A binder to this site on a Pseudomonadota ArsR family transcriptional regulator faced a mixed surface: nonpolar helical side chains lay among charged residues and loops with exposed backbone. Covering such a surface releases water from the nonpolar groups, but also takes hydrogen-bond partners from the polar ones.

Target sequence: MSKTFTDRLREDRRLVLLRLLSEQPGYRANSSNLHAGLYALGIAATRDDVTTDLHWLREQSLVRLESLPEVPDLTIASITSRGDDVVRGIAIVPGVRRPGPR

Starting antibody Fv: VH: EVQLVESGAEVKKPGSSVKVSCKASGGRFGWYPLSWVRQAPGQGLEWMGRILLLLDKTRYAQKFQGRVTITADESTSTAYMELSSLRSEDTAVYYCARGRKMLSVGALEYWGQGTTVTVSS VL: QSALTQPASVSGSLGQSVTISCTGTSSDIGLFNSVSWYQQHPGKAPNLMIYDTTRASGVSNRFSGSKSGNTASLTISGLQAEDEADYYCSSFTLDRDVVFGGGTKLTVL

Co-folded model of the target and the binder:
Amino acid sequence: MSKTFTDRLREDRRLVLLRLLSEQPGYRANSSNLHAGLYALGIAATRDDVTTDLHWLREQSLVRLESLPEVPDLTIASITSRGDDVVRGIAIVPGVRRPGPR
Amino acid sequence: EVQLVESGAEVKKPGSSVKVSCKASGGRFGWYPLSWVRQAPGQGLEWMGRILLLLDKTRYAQKFQGRVTITADESTSTAYMELSSLRSEDTAVYYCARGRKMLSVGALEYWGQGTTVTVSS
Amino acid sequence: QSALTQPASVSGSLGQSVTISCTGTSSDIGLFNSVSWYQQHPGKAPNLMIYDTTRASGVSNRFSGSKSGNTASLTISGLQAEDEADYYCSSFTLDRDVVFGGGTKLTVL
Repeated sequence: MSKTFTDRLREDRRLVLLRLLSEQPGYRANSSNLHAGLYALGIAATRDDVTTDLHWLREQSLVRLESLPEVPDLTIASITSRGDDVVRGIAIVPGVRRPGPR
Repeated sequence: EVQLVESGAEVKKPGSSVKVSCKASGGRFGWYPLSWVRQAPGQGLEWMGRILLLLDKTRYAQKFQGRVTITADESTSTAYMELSSLRSEDTAVYYCARGRKMLSVGALEYWGQGTTVTVSS
Repeated sequence: QSALTQPASVSGSLGQSVTISCTGTSSDIGLFNSVSWYQQHPGKAPNLMIYDTTRASGVSNRFSGSKSGNTASLTISGLQAEDEADYYCSSFTLDRDVVFGGGTKLTVL
């Protein structure tokens, strides 16, 4: 199955989200900070795109998600050990861009 | 661990172009934003632009827009900076540099040795 | 053109402290911008000393960075002869550009 341009953009974005989490102290960040990180890298994404990707990554067991009752629109993501394996190129998950060779 | 080795010095005539290379070793090539920074004799540092090959994203400083092209070749782990329509004020040392993290765009921890480009008639 | 303003030169005596300022517009240096500091000895590539308020790997704790309003500052305590160099600030601006200050020559007396 050939990938569309939209599929490639989504796969790239998901890898970057995992990368941003893996580079954070405590391996976690909120969705607003993740959105800002994408902007800083020149990646066009809405807040809804970030939220959708985070839920998709949770379904793959690559991140854990929390919300705060006081701020229900804010999602807190933590990368799992399997998510870190994807960033490091040890695991391959369809739907996430594969990291380049070392 | 991370090393950036640039191509040798160049002497160019006004109106021509120069293409400087930056071969990277240590770490994943294209994984981090890589910048080009120049320094004219006796002058300060000047950021020219960057490439993030992973995402095929480039960004150029406004001053160089239209004259600079930054590219990279993953198969050779080499980045390139080409500056066209050279003038005498383009005489400078040209550095490639990158950070340690994806968001370390302005925190350039690793530097090449610099490539001297002299533009003289 | 957004340029960061640094003093052209500063001086200090051995063992004393010196502070180098770096001032920009709110889009160049503000609450959400990261500012870095570089040391450069003659004939050598710049060396990253501070990014944001964090010292780069291997950098002496005599070097510290701070930011207040639209001004970032590099403070060097316990001045030593090898601290004599050019110092540059840089910022990752809100426009996703990197800009450098004009540089400050530090003379150790």

All structures and changes in binding were computed, not measured. HC and LC mark the antibody's heavy and light chains, each numbered sequentially; residues with neither label belong to the target.

The first candidate, HC L53A + HC M102I + LC D97T, had higher predicted affinity than the start. HC Met102 had rested against Val16, Arg19 and Leu41; isoleucine traded Val16 for packing on Glu23 and kept the backbone hydrogen bond to that residue. HC Trp31 also gained Val87. The branched side chain may have fitted better, but the other swaps, though without steady target contacts, could have contributed. This became the parent sequence.

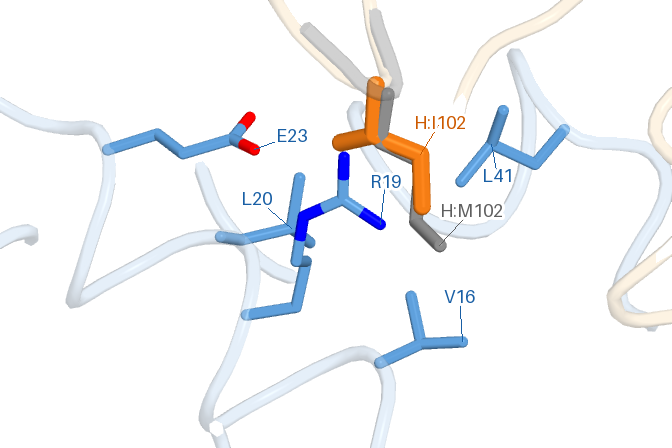
HC M102I is shown with Val16, Arg19, Leu20, Glu23 and Leu41, the old side chain in gray, the new in orange and the target in blue. Each close-up shows one of several predicted models, with close polar atoms joined by dashes; the text goes by what most predictions agree on, which may be fewer bonds.

HC L54T + LC R96K was predicted to weaken binding greatly. HC Thr54 kept the backbone hydrogen bond to Arg97 but lost leucine's contact with Leu15. LC Lys96 touched only Tyr39, where arginine had also covered Ala40. Charge was conserved, so lost packing was a plausible cause. The parent sequence stood.

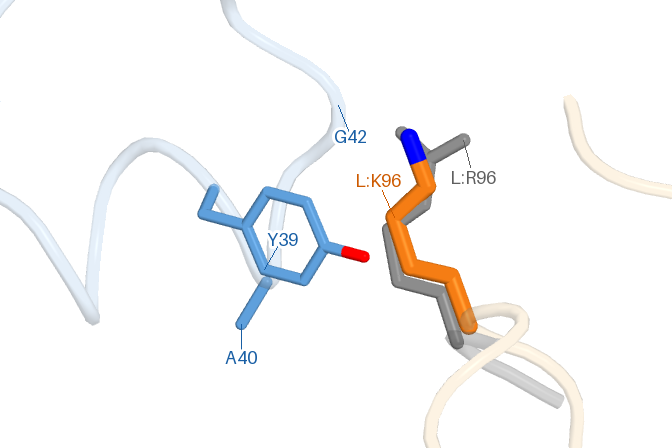
LC R96K is shown beside Tyr39, Ala40 and Gly42.

With HC Y32H + HC L103W, predicted binding was reduced. HC His32 hydrogen-bonded to Arg19, which tyrosine had only grazed. HC Leu103 had sat against Leu20, Gly37 and Leu41; tryptophan kept Leu20 but shifted to Glu23, Gln24, Asn33 and Leu34, bonding to Gln24 and the Leu20 backbone. HC Lys101 lost its hydrogen bond to Glu23. The added contacts apparently did not repay the disturbed fit, and neither swap was kept.

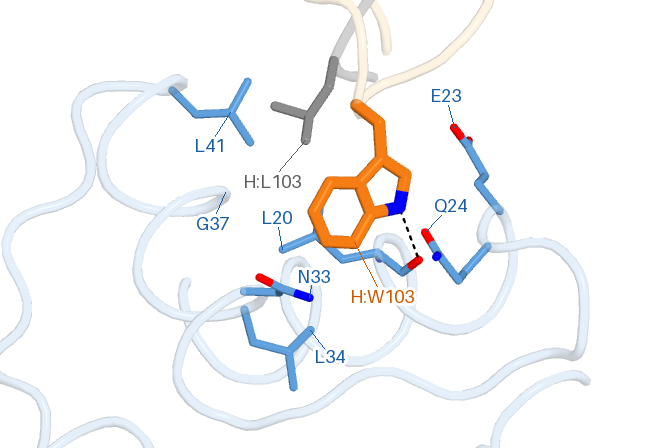
HC L103W appears among Leu20, Glu23, Gln24, Asn33, Leu34, Gly37 and Leu41.

HC K57I + HC V105L was superior by the score. HC Ile57 packed against Gly42, replacing lysine's hydrogen bond to that backbone. HC Leu105 reached Ala40 and Leu41, whereas the shorter valine had made no lasting contact. Greater burial of nonpolar surface may explain the gain, although HC Leu55 lost Val16. Both swaps entered the parent sequence.

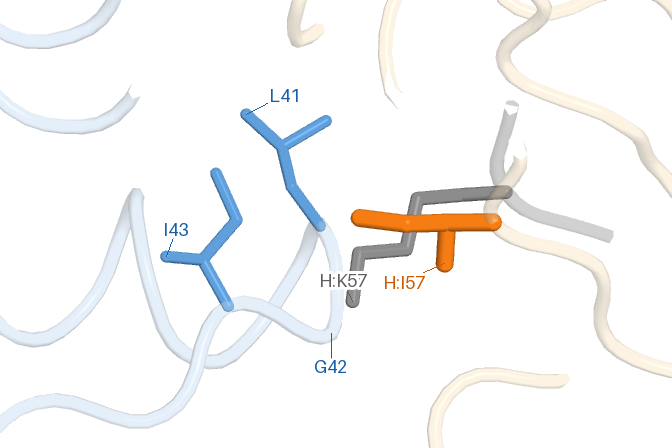
HC K57I is drawn with Leu41, Gly42 and Ile43.

For HC G30S + LC R96L, predicted affinity was much lower. HC position 30 made no steady contact either way. LC Leu96 retained Tyr39 and Ala40 but lacked arginine's charge and its reach to Gly42. Elsewhere, HC Arg28 lost its hydrogen bond to Gly100 and approached the like-charged Arg19, while HC Trp31 lost its backbone bond to Arg19. Either region could have been responsible, and the candidate was dropped.

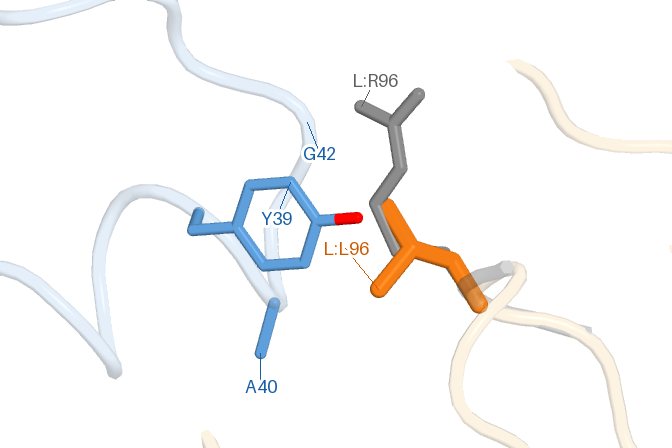
LC R96L appears with Tyr39, Ala40 and Gly42.

LC S34G + LC F92L was predicted to strengthen binding. LC position 34 had no steady target contact, and LC Leu92 only brushed Ala40, where phenylalanine had packed. However, HC Arg50 now hydrogen-bonded to the Ala40 backbone, and LC Leu31 settled against Tyr39 and Ala40, while LC Arg96 left Gly42. The smaller residues may have let their neighbours approach the helix. Both were carried forward.

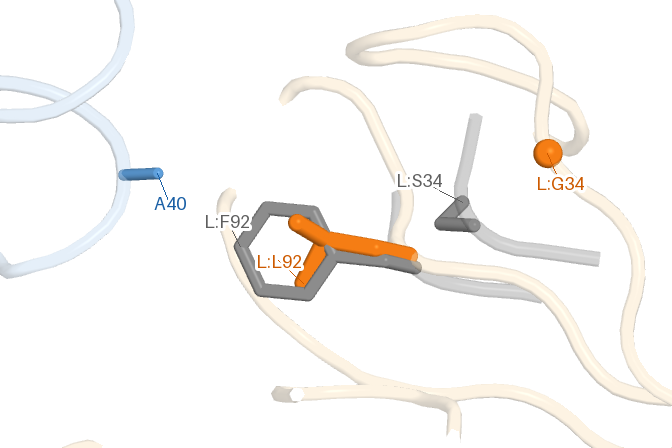
LC F92L + LC S34G is shown with Ala40.

HC I57E + HC L105P was far inferior by the score and was discarded. No reliable pose emerged, so the fate of the parent's contacts with Ala40, Leu41 and Gly42 was unknown. A charge beside nonpolar surface, or proline's restriction of the loop, might have been costly.

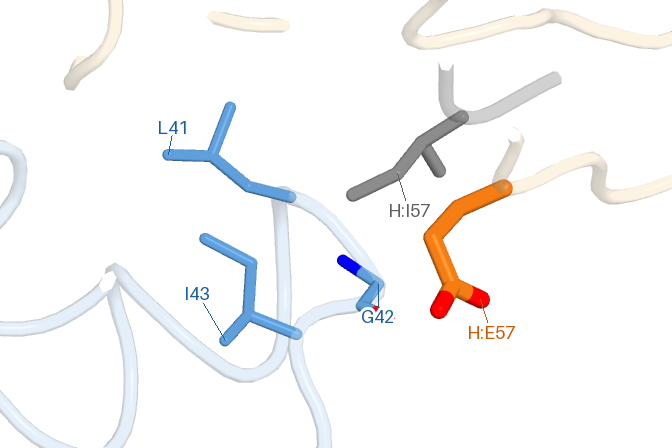
HC I57E is shown with Leu41, Gly42 and Ile43.

Predicted binding was sharply reduced by HC Y32S + HC R50Q + LC F32M. HC Ser32 still grazed Arg19, and LC Met32 still met Ala36. HC Gln50, however, lacked arginine's bond to the Ala40 backbone, while HC Leu105 lost Leu41 and LC Leu31 lost Ala40. This suggested a looser hold on the helix end, and the parent sequence was retained.

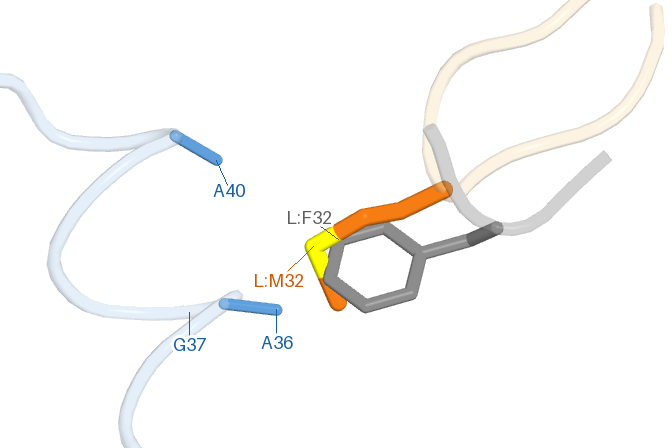
LC F32M is drawn beside Ala36, Gly37 and Ala40.

HC L55R + LC F32H gave much lower predicted affinity and was not adopted. In the parent sequence, HC Leu55 lay against Asp12 and Ile43, and LC Phe32 against Ala36. Both swaps made packing residues more polar, but the candidate could not be placed with confidence, so contacts could not explain the result.

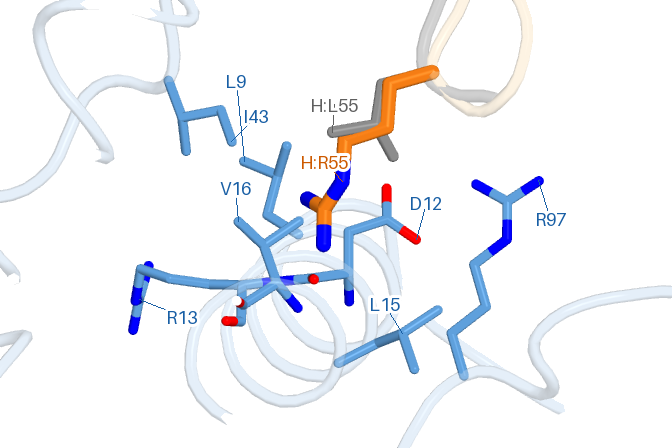
HC L55R, laid onto the parent's pose, is shown with Asp12, Leu15, Val16, Ile43 and Arg97.

HC R28S + HC I102F was inferior by the score. HC Arg28 had hydrogen-bonded to the backbones of Val87, Arg88 and Gly100 and lain along Pro99, Pro101 and Arg102; serine merely skimmed the last two. HC Phe102 gained Val16 and Leu20 but stopped packing on Glu23. The bonds from HC Trp31 to Arg19 and HC Arg50 to Ala40 also disappeared, perhaps because the ring shifted the fit. Neither swap was retained.

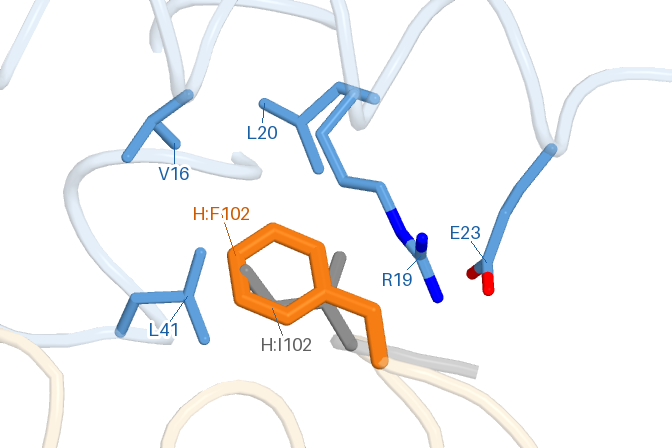
HC I102F appears among Val16, Arg19, Leu20, Glu23 and Leu41.

HC L52Y + HC I57N + LC R96V was predicted to weaken binding substantially. HC Tyr52 bonded to Arg19, where leucine had grazed Leu41, and HC Asn57 exchanged packing on Gly42 for a bond to its backbone. LC Val96 kept Tyr39 and Ala40. Packing was lost elsewhere at Pro101, Leu41 and Ala40, which may have outweighed the new hydrogen bonds. The parent sequence stayed.

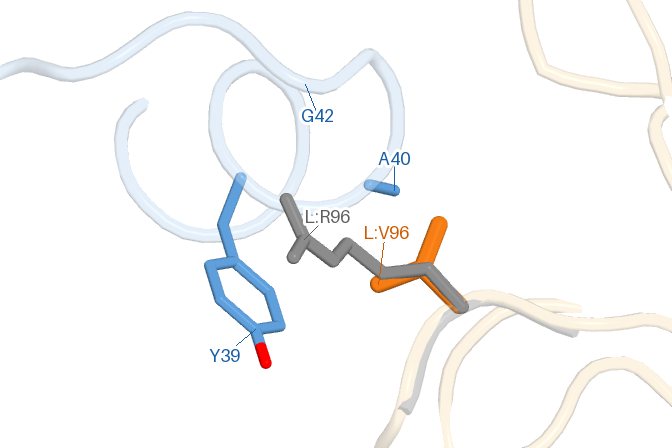
LC R96V is shown with Tyr39, Ala40 and Gly42.

Predicted affinity was far lower with HC R28F + LC R96I, which was set aside. HC Phe28, whose ring cannot donate arginine's hydrogen bonds, touched only Arg102. LC Ile96 still met Tyr39 and Ala40, but HC Arg50 and HC Trp31 lost their hydrogen bonds and HC Leu105 left Leu41, suggesting a disturbance across the interface.

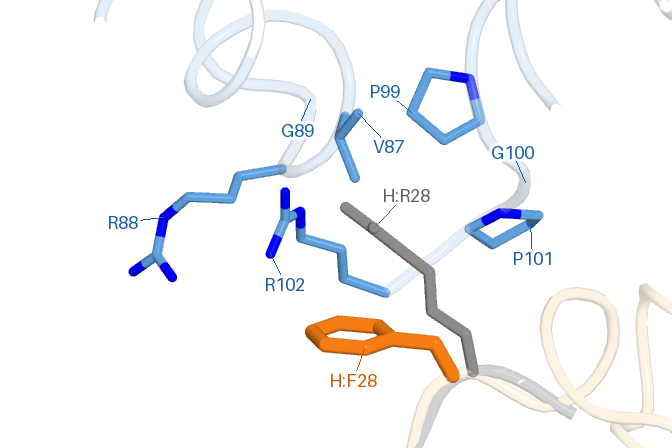
HC R28F is drawn with Val87, Arg88, Gly89 and Pro99 through Arg102.

HC R28Q + HC I102W greatly reduced predicted binding. HC Gln28 kept none of arginine's contacts. HC Trp102 packed on Val16 instead of Glu23, while its neighbour HC Lys101 lost the Glu23 hydrogen bond and HC Leu103 lost Leu41. The bulky indole may have crowded this loop, though its effect was not isolated. The candidate was rejected.

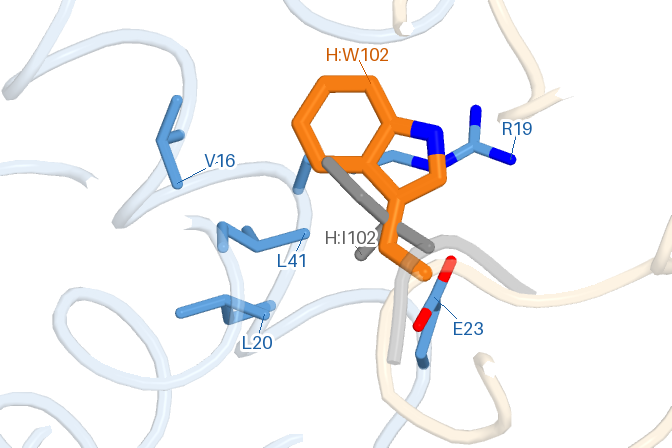
HC I102W is shown among Val16, Arg19, Leu20, Glu23 and Leu41.

By the score, HC I57Q + HC I102H was much inferior, leaving the parent sequence in place. Polar side chains replaced the isoleucines that had covered Gly42 and the surface formed by Arg19, Glu23 and Leu41. Without a dependable pose, the structural cause remained open.

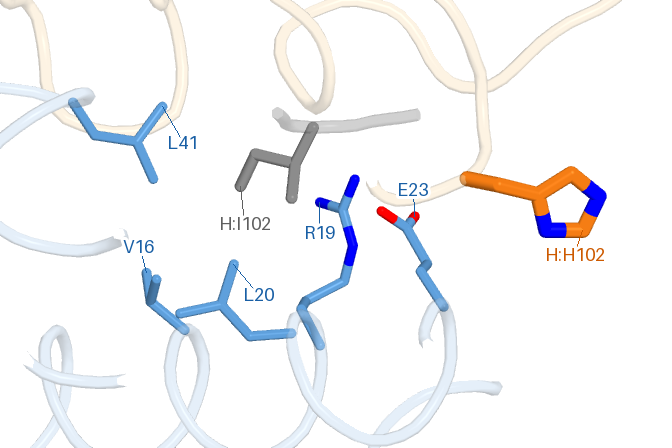
HC I102H, overlaid on the parent's pose, appears with Val16, Arg19, Leu20, Glu23 and Leu41.

With HC R28S + HC L54F + HC I57K, predicted binding was essentially unchanged. HC Ser28 gave up arginine's hydrogen bonds and only brushed Arg102. HC Phe54 added Leu15 while keeping the Arg97 contacts, and HC Lys57 traded packing on Gly42 for a bond to its backbone. Gains may have offset losses, or HC Arg28 mattered less than its contacts implied. The swaps were not carried forward.

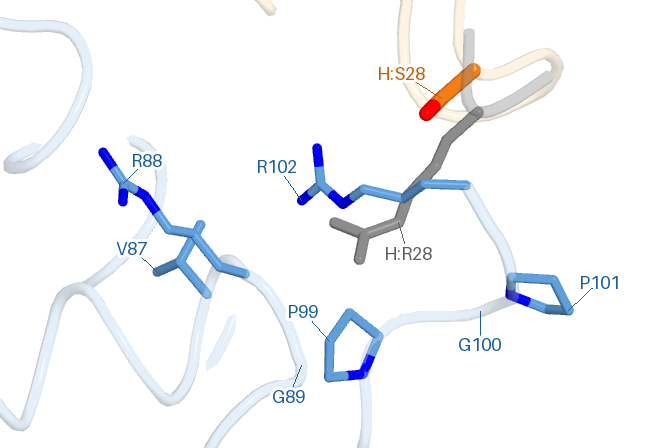
HC R28S is shown with Val87, Arg88, Gly89 and Pro99 through Arg102.

HC K101R + LC R96Q was predicted to weaken binding markedly and was not kept. HC Arg101 reproduced lysine's contacts with Glu23, and LC Gln96 preserved arginine's packing while adding a bond to the Tyr39 backbone. These contacts did not explain the loss, though HC Ile57 left Gly42 and LC Leu31 left Ala40.

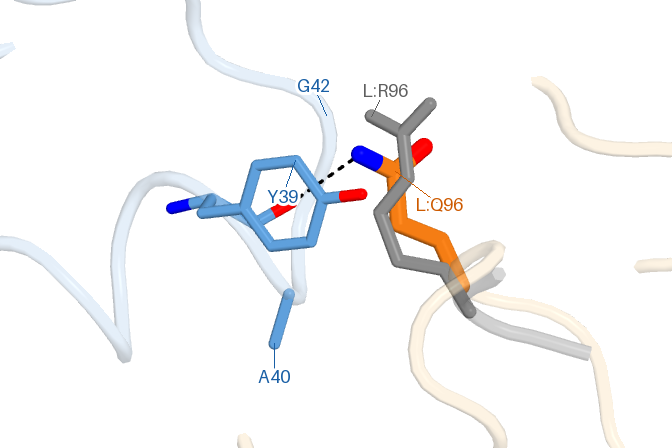
LC R96Q is drawn beside Tyr39, Ala40 and Gly42.

The best design overall was the sixth candidate, carrying HC L53A + HC K57I + HC M102I + HC V105L + LC S34G + LC F92L + LC D97T. Its predicted affinity was far higher than that of the start, and its interface was modelled with confidence.

Final sequence: VH: EVQLVESGAEVKKPGSSVKVSCKASGGRFGWYPLSWVRQAPGQGLEWMGRILALLDITRYAQKFQGRVTITADESTSTAYMELSSLRSEDTAVYYCARGRKILSLGALEYWGQGTTVTVSS VL: QSALTQPASVSGSLGQSVTISCTGTSSDIGLFNGVSWYQQHPGKAPNLMIYDTTRASGVSNRFSGSKSGNTASLTISGLQAEDEADYYCSSLTLDRTVVFGGGTKLTVL

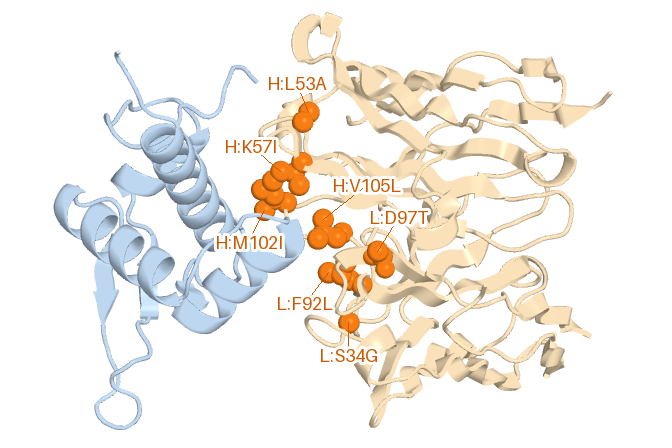
The final complex is shown with the target in pale blue, the binder in pale orange and the side chains changed from the start as orange spheres.

The predictions favored an aliphatic core of HC Ile102, HC Leu103 and HC Leu105 around Leu41, flanked by HC Leu55 at Ile43 and HC Trp31 over Leu15 and Arg19. Around it lay hydrogen bonds to target backbone, from HC Arg50 to Ala40, HC Lys101 to Glu23 and, less clearly needed, HC Arg28 to Val87, Arg88 and Gly100. Isoleucine or lysine appeared acceptable at HC position 57, and smaller residues at LC positions 34 and 92 were favored together. LC Arg96 seemed worth keeping, since every candidate replacing it fared far worse, although each carried other swaps. With the same caveat, the predictions disfavored aromatic rings at HC positions 102 and 103, proline at HC position 105, and new hydrogen bonds gained at the expense of packing on Ala40 and Leu41.